# A helical minibinder against a Kyanoviridae DUF6817 protein

The starting design is a 75-residue minibinder that lays its second and third helices across a mostly helical face of the target, a DUF6817 domain-containing protein from Kyanoviridae (possibly just one domain of it).

Target sequence: MKSTNECIDYIYSMSSNIPHSNITLASHLFGTYSILKRMDAPEYVCLAGLFHSIYSTDEFNCELPVERETVKYYIGEMAEELVFLFCHFRSKDYTILKSENKDLMFINLANMIEHYSELKSDDLKEMIELYQCKLQSDV

Starting binder: MSPKFEEALKKLRKALEEFRRAVERGSSKEDIDKAYFDAAKRLSGLLKIADPNDKEASREAKKLMYEFLDALDKI

Predicted starting complex, target first:
């Protein structure tokens, strides 16, 4: 695994010029990492948050030439598995909400909180509250 | 570096200092949150206007990202 600063360097270089709503992808990914740190999530979950959009998906096609082995080299196999799953879920919010994978729920919660801090939305706020409620009831 | 980027850099440094001080003082969670979100918003704004081909700007942006992370680790 690489250091966290090396992971940040990699994400910055890959994503600093990619638009993402009103900000850059690099900003969104770093913001998601930062929110997970504030939630006191395990480091592998935080690193998965930092990388959570690096693979192209139906909903976001960044067309970055990124191989899974490269991502595993930076963040380890456990974190990379979370990134792979996160990128490939369809109807992501509800699929993850109903899952038994708390790590993915934390990642998507942080993802939505970062989006909400940039663009307020009643629909987004409602989804955030559903995730918070679900995580609270699952000890 | 452009003058717009240099202005954003100055503002982010100030916001990061305020965030770091709030954490060091053990301020309330509400005060730490306010300082965090202000610094995060300024970092987002800085990265939006960064010229990816400007190596000096990229170096400065990454330095501030590391400093932000260091402050986070102290919460």
């Amino acid at each position: 695994m690489k250091s966290t600063n090396e992971c940040i360097d990699y994400i910055y270089s890959m994503s600093s010029n990619i638009p993402h709503s009103n900000i850059t992808l690099a900003s969104h990914l770093f913001g998601t990492y930062s929110i997970l740190k504030r939630m006191d999530a395990p480091e592998y979950v935080c690193l998965a948050g930092l990388f959570h959009s690096i693979y192209s998906t139906d909903e976001f096609n960044c067309e970055l030439p990124v191989e899974r082995e490269t991502v595993k080299y930076y963040i380890g196999e456990m974190a990379e598995e979370l990134v792979f799953l996160f990128c490939h879920f369809r109807s992501k919010d509800y699929t993850i909400l109903k899952s038994e994978n708390k790590d993915l729920m934390f990642i998507n919660l942080a993802n939505m909180i970062e989006h909400y801090s940039e663009l307020k939305s009643d629909d987004l706020k409602e989804m955030i509250e559903l995730y918070q409620c679900k995580l609270q009831s699952d000890v | 570096m452009s003058p717009k980027f240099e202005e954003a850099l100055k503002k982010l440094r100030k916001a990061l200092e305020e965030f770091r001080r709030a954490v060091e003082r053990g301020s309330s969670k509400e005060d730490i949150d306010k300082a965090y979100f202000d610094a995060a918003k300024r970092l987002s704004g800085l990265l939006k206007i960064a010229d990816p081909n400007d190596k000096e700007a990229s170096r400065e942006a990454k330095k501030l990202m590391y400093e932000f992370l260091d402050a986070l680790d102290k919460i």

Binder Leu43, Leu47, Met65 and Phe68 cover a patch around target Tyr12 and Phe30. At one end, binder Asp33 and Asp73 form salt bridges with target Arg38 and Lys37. At the other, binder Lys48 and Pro52 reach a target loop at Asn22 and Asn17.

Every effect described here rests on a predicted complex, so structures and outcomes alike are computed rather than measured. All mutations are in the binder, and each mutant is compared with the parent, meaning the best design up to that point.

## Helix 2 and the loop that follows it

Tyr36Gln is predicted to bind far worse. In the parent, this helix 2 tyrosine lies against target Ser34 and Arg38. Glutamine trades the ring for a flexible polar chain, and the calculation finds no reliable placement for the mutant. Lost packing may contribute, but there are no dependable new contacts to check that against.

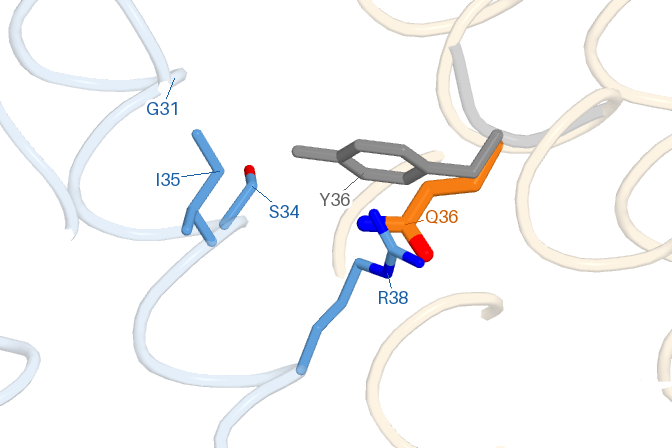
Tyr36Gln laid onto the parent's pose near target Gly31, Ser34, Ile35 and Arg38, with the old side chain gray, the new one orange and target residues blue. Dashes in these pictures mark polar contacts in a single prediction; only those that persist from model to model count as bonds in the text.

Lys48Ser is a poorer predicted binder. The lysine, farther along helix 2, lies against target Asn22 and hydrogen-bonds to its backbone, whereas serine only grazes Asn22, Ile23 and Thr24. Binder Met65 and Leu69 also lose contact with target Tyr12 and Thr4. A short polar side chain probably offers this loop too little surface.

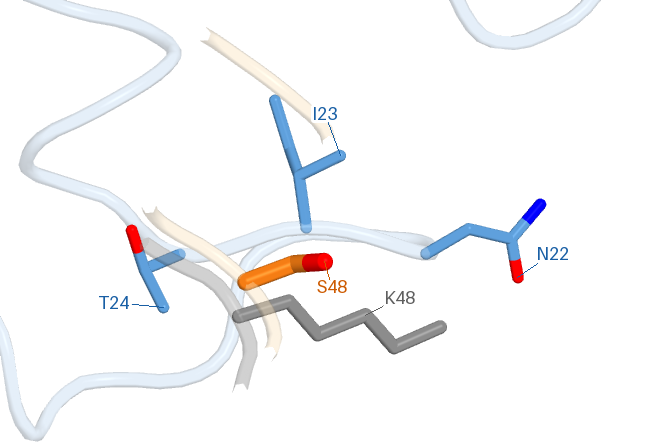
Lys48Ser beside target Asn22, Ile23 and Thr24.

The triple mutant Ala40Ile, Lys48Leu and Pro52Gln is favored by the calculation and becomes the parent. Binder Ala40 has no steady contact, but isoleucine reaches target Phe30 and Gly31. Leu48 gives up the lysine's hydrogen bond and rests on target Ile23. In the binder's loop, Gln52 keeps the proline's contact with target Asn17 and adds hydrogen bonds to Ser16, Asn17 and the backbone of Tyr12 and Ser13. These gains plausibly outweigh the losses, including binder Ser44's hydrogen bond to target Ser27, though no single mutation can be credited.

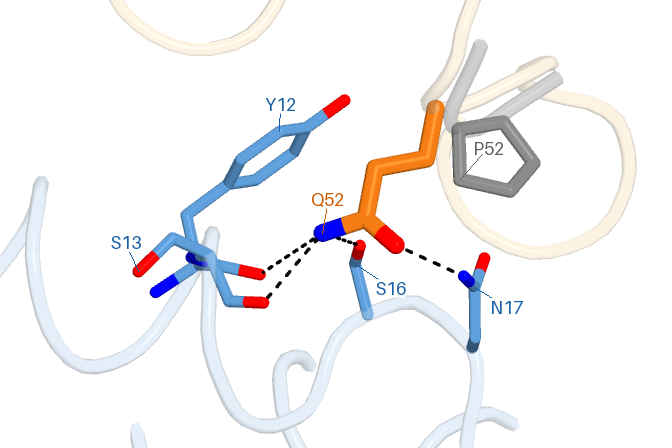
Pro52Gln with target Tyr12, Ser13, Ser16 and Asn17.

With Leu47Ala, the design is predicted to bind much worse. The helix 2 leucine sits against target Tyr12 and Ser27, and the mutant has no trustworthy docked structure. Alanine suits a helix well, so the likelier problem is a gap where the leucine's nonpolar bulk meets the target.

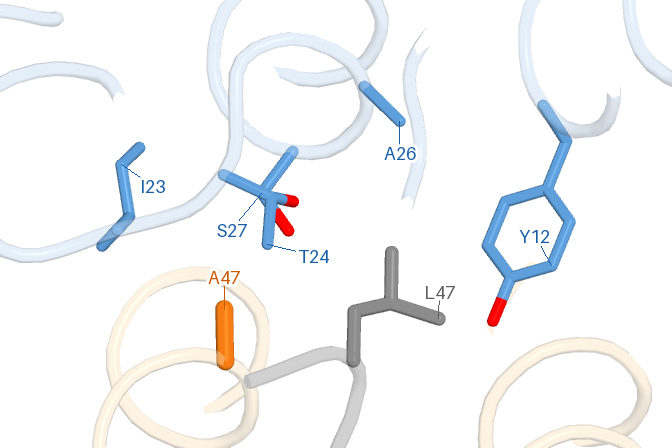
Leu47Ala among target Tyr12, Ile23, Thr24, Ala26 and Ser27.

## Around target Tyr12, Ile23 and Ser34

Combining Leu43Pro, Leu48Phe and Ser58Asp gives a far poorer predicted binder. In the parent, Leu43 touches target Phe30, Leu48 touches Ile23, and Ser58 on helix 3 hydrogen-bonds to Tyr12. The mutant's placement is too uncertain to read. Proline inside helix 2 is an obvious suspect because it interrupts backbone hydrogen bonding, but the larger ring and the new charge could also matter.

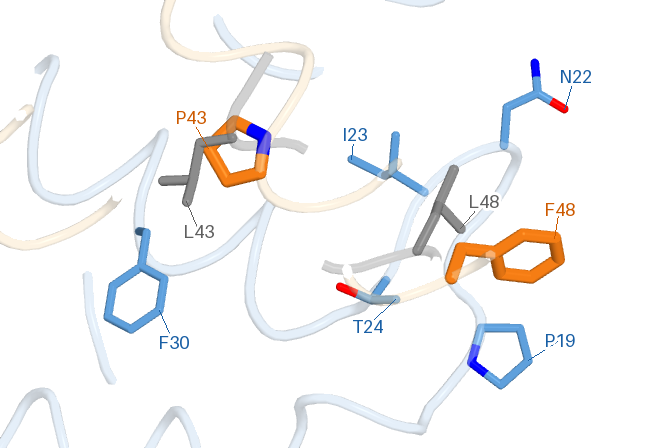
Leu48Phe and Leu43Pro with target Pro19, Asn22, Ile23, Thr24 and Phe30.

The calculation strongly disfavors Leu47Asn, Ser58Val and Tyr66Arg together, and it settles on no clear complex. Asparagine puts a polar amide where leucine meets target Tyr12 and Ser27. Valine lacks the hydroxyl that serine offers Tyr12, and arginine replaces a helix 3 ring lying along target Asn5, Ile8 and Asp9. Losing Leu47 might be enough, given the alanine result, but the effects cannot be separated.

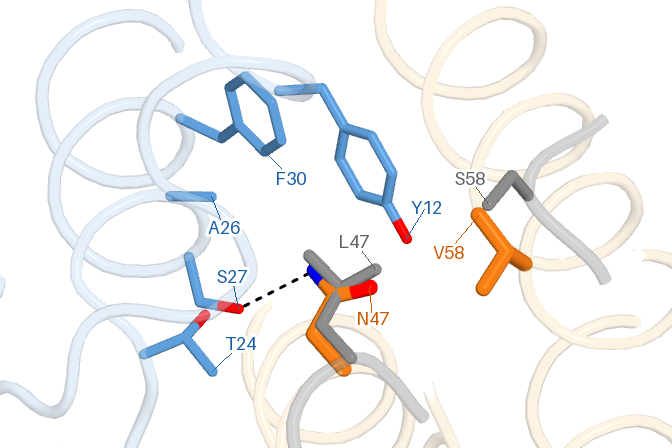
Leu47Asn and Ser58Val near target Tyr12, Thr24, Ala26, Ser27 and Phe30.

Tyr36Asn is predicted to bind better, and it is carried forward. The tyrosine lies on target Ser34, Ile35 and Arg38, while asparagine hydrogen-bonds to Ser34 and still touches Arg38. Nearby, binder Ile32 now reaches Arg38, and binder Phe37 meets target Ile35 and Ile113. A few contacts lapse, including binder Ile40 with target Phe30.

So the ring at position 36 is dispensable. Since glutamine, with the same amide on a longer chain, fares so poorly in the starting design, reach may be what matters: the shorter residue could let helix 2 settle closer. The two mutants have different parents, however, so the comparison is imperfect.

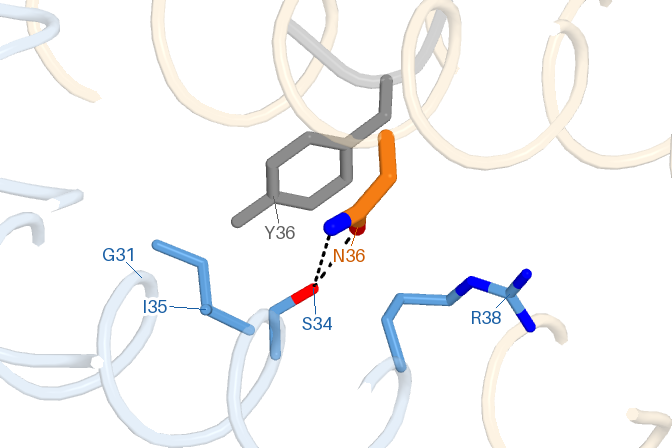
Tyr36Asn next to target Gly31, Ser34, Ile35 and Arg38.

Leu48Asn is heavily disfavored by the calculation. In this parent the leucine leans on target Thr24, and with asparagine no convincing arrangement emerges. Taken with serine, this suggests that short polar residues suit the position poorly, perhaps because both leucine and the long stem of lysine supply nonpolar surface that they lack.

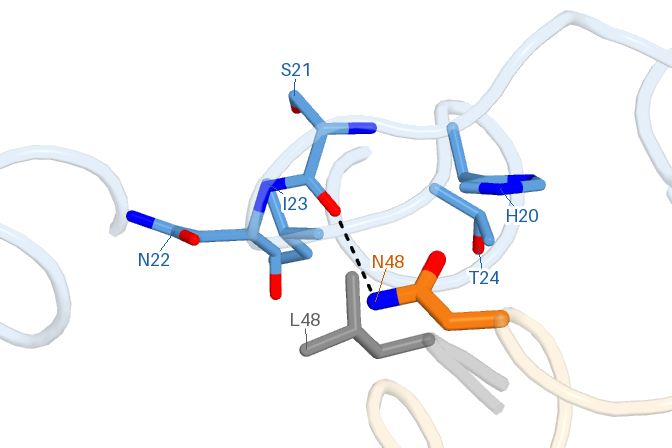
Leu48Asn alongside the target stretch from His20 to Thr24.

## Helix 3 and the middle of the interface

Leu69Tyr makes a much poorer predicted binder. This helix 3 leucine nestles among target Thr4, Ile8 and Tyr33. The mutant cannot be placed with confidence, so crowding is only an inference, but tyrosine is longer and more rigid and brings a hydroxyl into a largely nonpolar spot.

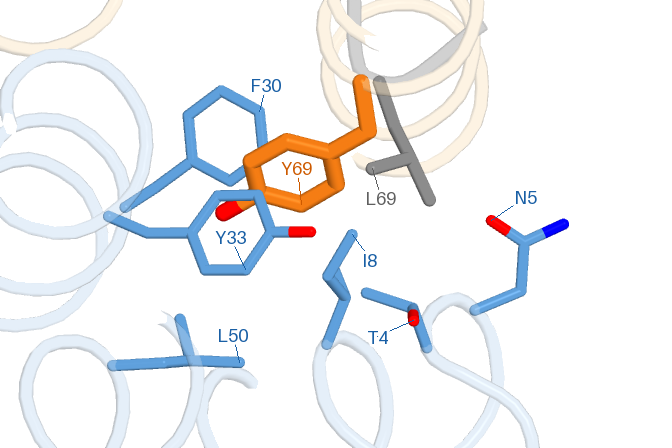
Leu69Tyr laid onto the parent's pose, with target Thr4, Asn5, Ile8, Phe30, Tyr33 and Leu50.

Leu47Phe is predicted to bind far worse. The parent's leucine is by now surrounded by target Tyr12, Ile23, Thr24, Ala26 and Ser27, and the mutant yields no dependable complex. Phenylalanine is hydrophobic too, so that property alone seems insufficient. With both a smaller and a larger residue disfavored, the site appears to select for leucine's size and shape.

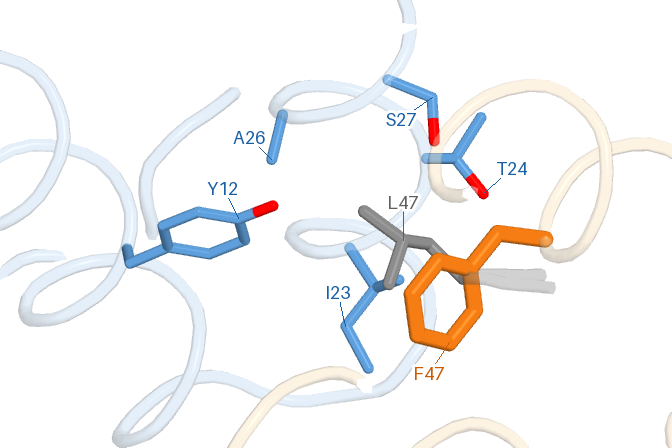
Leu47Phe amid target Tyr12, Ile23, Thr24, Ala26 and Ser27.

Ile40Met, Leu47His and Ser58Tyr, made together, are strongly disfavored by the calculation. The parent's Ile40 covers target Gly31, Ser34 and Ile35, while Leu47 and Ser58 both touch Tyr12. The mutant brings two new rings toward that tyrosine, and its position on the target is unresolved. Histidine fits the pattern of poorly tolerated Leu47 replacements, which leaves the other two mutations hard to judge.

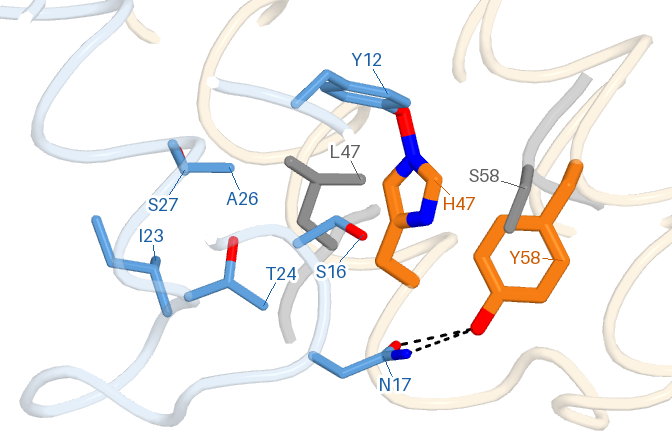
Leu47His and Ser58Tyr near target Tyr12, Ser16, Asn17, Ile23 and Ser27.

For Ala61Phe, predicted binding is much worse. The alanine's methyl group sits directly against target Tyr12, and the mutant has no credible docked structure. Two aromatic rings can pack well when there is room, but helix 3 probably passes too close here to admit another.

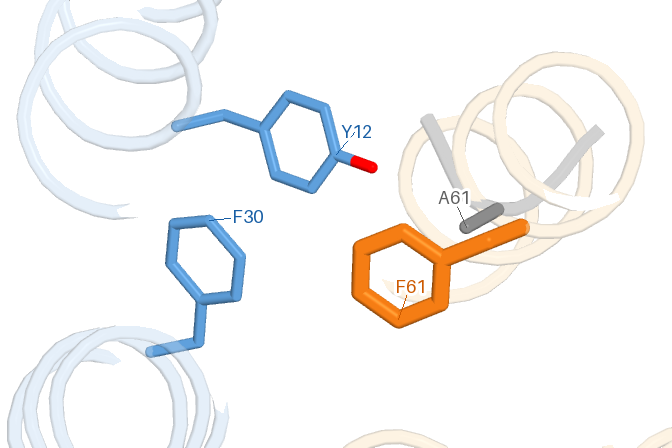
Ala61Phe facing target Tyr12 and Phe30.

Asp73Trp is a far poorer predicted binder. Near the end of helix 3, the aspartate forms a salt bridge with target Lys37. Tryptophan cannot make that pairing and is much bulkier. With the mutant's placement in doubt, either the lost charge or the added size could be responsible.

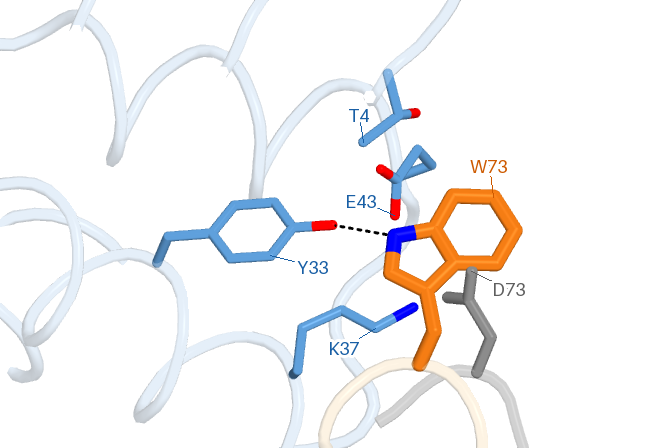
Asp73Trp with target Thr4, Tyr33, Lys37 and Glu43.

## The flanks of the interface

The calculation favors Phe37Met, which becomes the new parent. Both side chains reach from helix 2 to target Ile35 and Ile113, so the contacts do not explain the gain. A flexible methionine may simply fit two branched isoleucines more comfortably than a flat ring does.

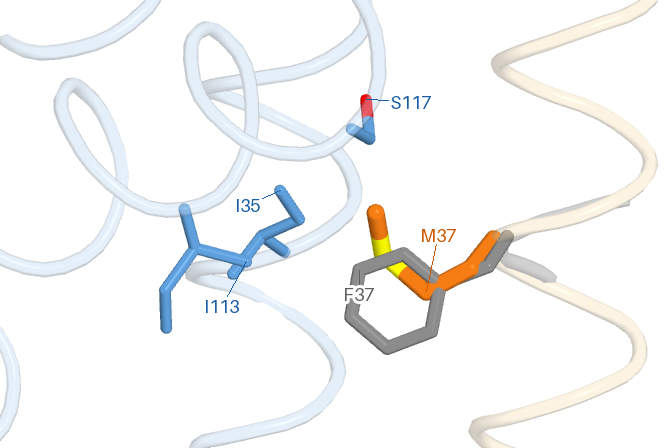
Phe37Met by target Ile35, Ile113 and Ser117.

Ala50Phe is predicted to bind much worse. This loop alanine only brushes target Ile23, whereas phenylalanine reaches Tyr12. The neighbors rearrange: binder Leu43 loses target Ser27, Leu47 loses Ile23, and Leu48 moves from Thr24 to Ile23. Binder Ser44 and Gln52 pick up contacts too, but the ring seems to make room for itself at the expense of the helix 2 leucines.

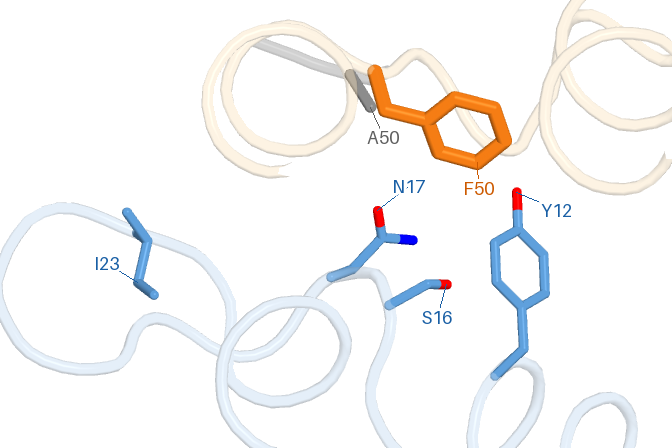
Ala50Phe near target Tyr12, Ser16, Asn17 and Ile23.

Lys29Glu, Tyr66Arg and Phe68Met together produce a much poorer predicted binder. On paper the charges improve. Binder Lys29 hydrogen-bonds to the backbone of target Arg38 but sits near its positive charge, while glutamate forms a salt bridge with it. Arg66 turns the tyrosine's hydrogen bond to target Asp9 into another salt bridge, and Met68 keeps the contact with Phe30.

The contacts give no clear reason for the drop. Exposed salt bridges often contribute little, and may not make up for losing two aromatic rings, but none of these mutations is tested alone.

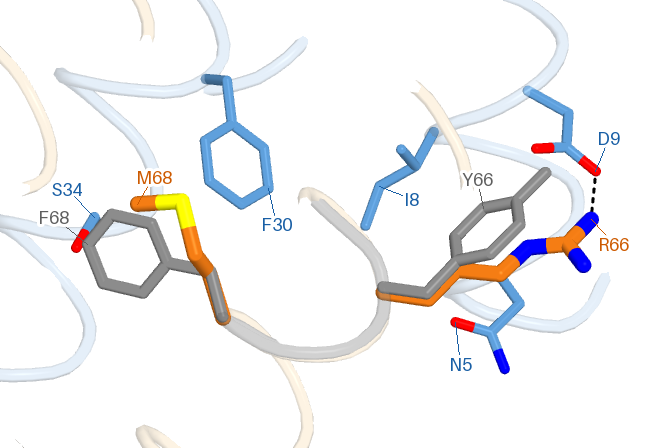
Tyr66Arg and Phe68Met with target Asn5, Ile8, Asp9, Phe30 and Ser34.

The combination of Ile32Leu, Asn36Thr and Ser44Asn is sharply disfavored by the calculation. In the parent, Ile32 touches target Arg38, Asn36 hydrogen-bonds to Ser34, and Ser44 hydrogen-bonds to Glu118. Each swap looks mild, yet the mutant finds no reliable seat on the target. Hydrogen bonds depend on distance and angle, so the altered polar groups may miss their partners, though the cause cannot be assigned.

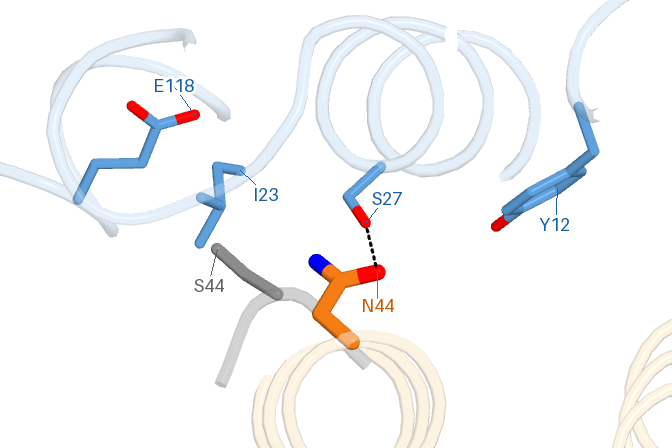
Ser44Asn among target Tyr12, Ile23, Ser27 and Glu118.

Gln52Ile is predicted to bind about as well as the parent, which keeps its glutamine. Here Gln52 hydrogen-bonds to target Ser21 and the backbone of Ser16, and touches Ile23. Isoleucine loses those bonds but lies against Ser16 and Ile23, while binder Ser58 regains its hydrogen bond to target Tyr12. This loop position appears to accept either polar or nonpolar contact.

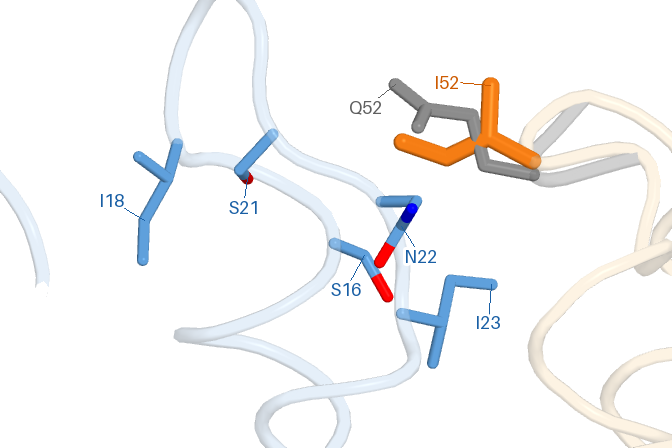
Gln52Ile beside target Ser16, Ile18, Ser21, Asn22 and Ile23.

## The interface as a whole

The best design carries Tyr36Asn, Phe37Met, Ala40Ile, Lys48Leu and Pro52Gln. It is predicted to bind far better than the starting design, and its modelled interface is a confident one.

Final binder: MSPKFEEALKKLRKALEEFRRAVERGSSKEDIDKANMDAIKRLSGLLLIADQNDKEASREAKKLMYEFLDALDKI

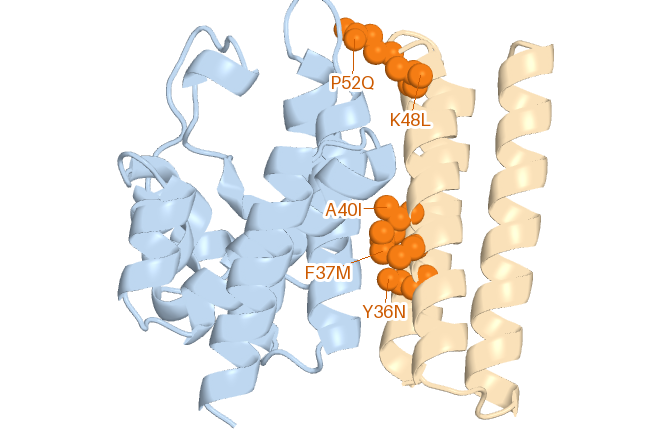
The whole final complex, with the target pale blue, the binder pale orange and the side chains that differ from the start as orange spheres.

The predictions favor a closely fitted nonpolar center over target Tyr12, Ser27 and Phe30. The evidence is strongest for leucine at binder position 47, with a small alanine at 61 against Tyr12 and leucine at 69 against target Thr4, Ile8 and Tyr33. Binder Leu43, Met65 and Phe68 complete that surface, though none is varied alone.

Along helix 2, they favor asparagine at 36 to hydrogen-bond with target Ser34, and methionine at 37 against target Ile35 and Ile113. Isoleucine at 40 and leucine at 48 belong to the favored set, without separate evidence of their benefit. At the rim, the calculation supports keeping binder Asp73 opposite target Lys37, and Asp33 pairs with target Arg38 in both the starting and final designs. Position 52 takes glutamine or isoleucine about equally.

The changes to avoid, by these predictions, are large rings at binder positions 47, 50, 61, 69 and 73, alanine at 47, short polar residues at 48, and glutamine at 36. Extra salt bridges do not guarantee a gain either. This target appears to reward side chains that match the available space more than added bulk or charge.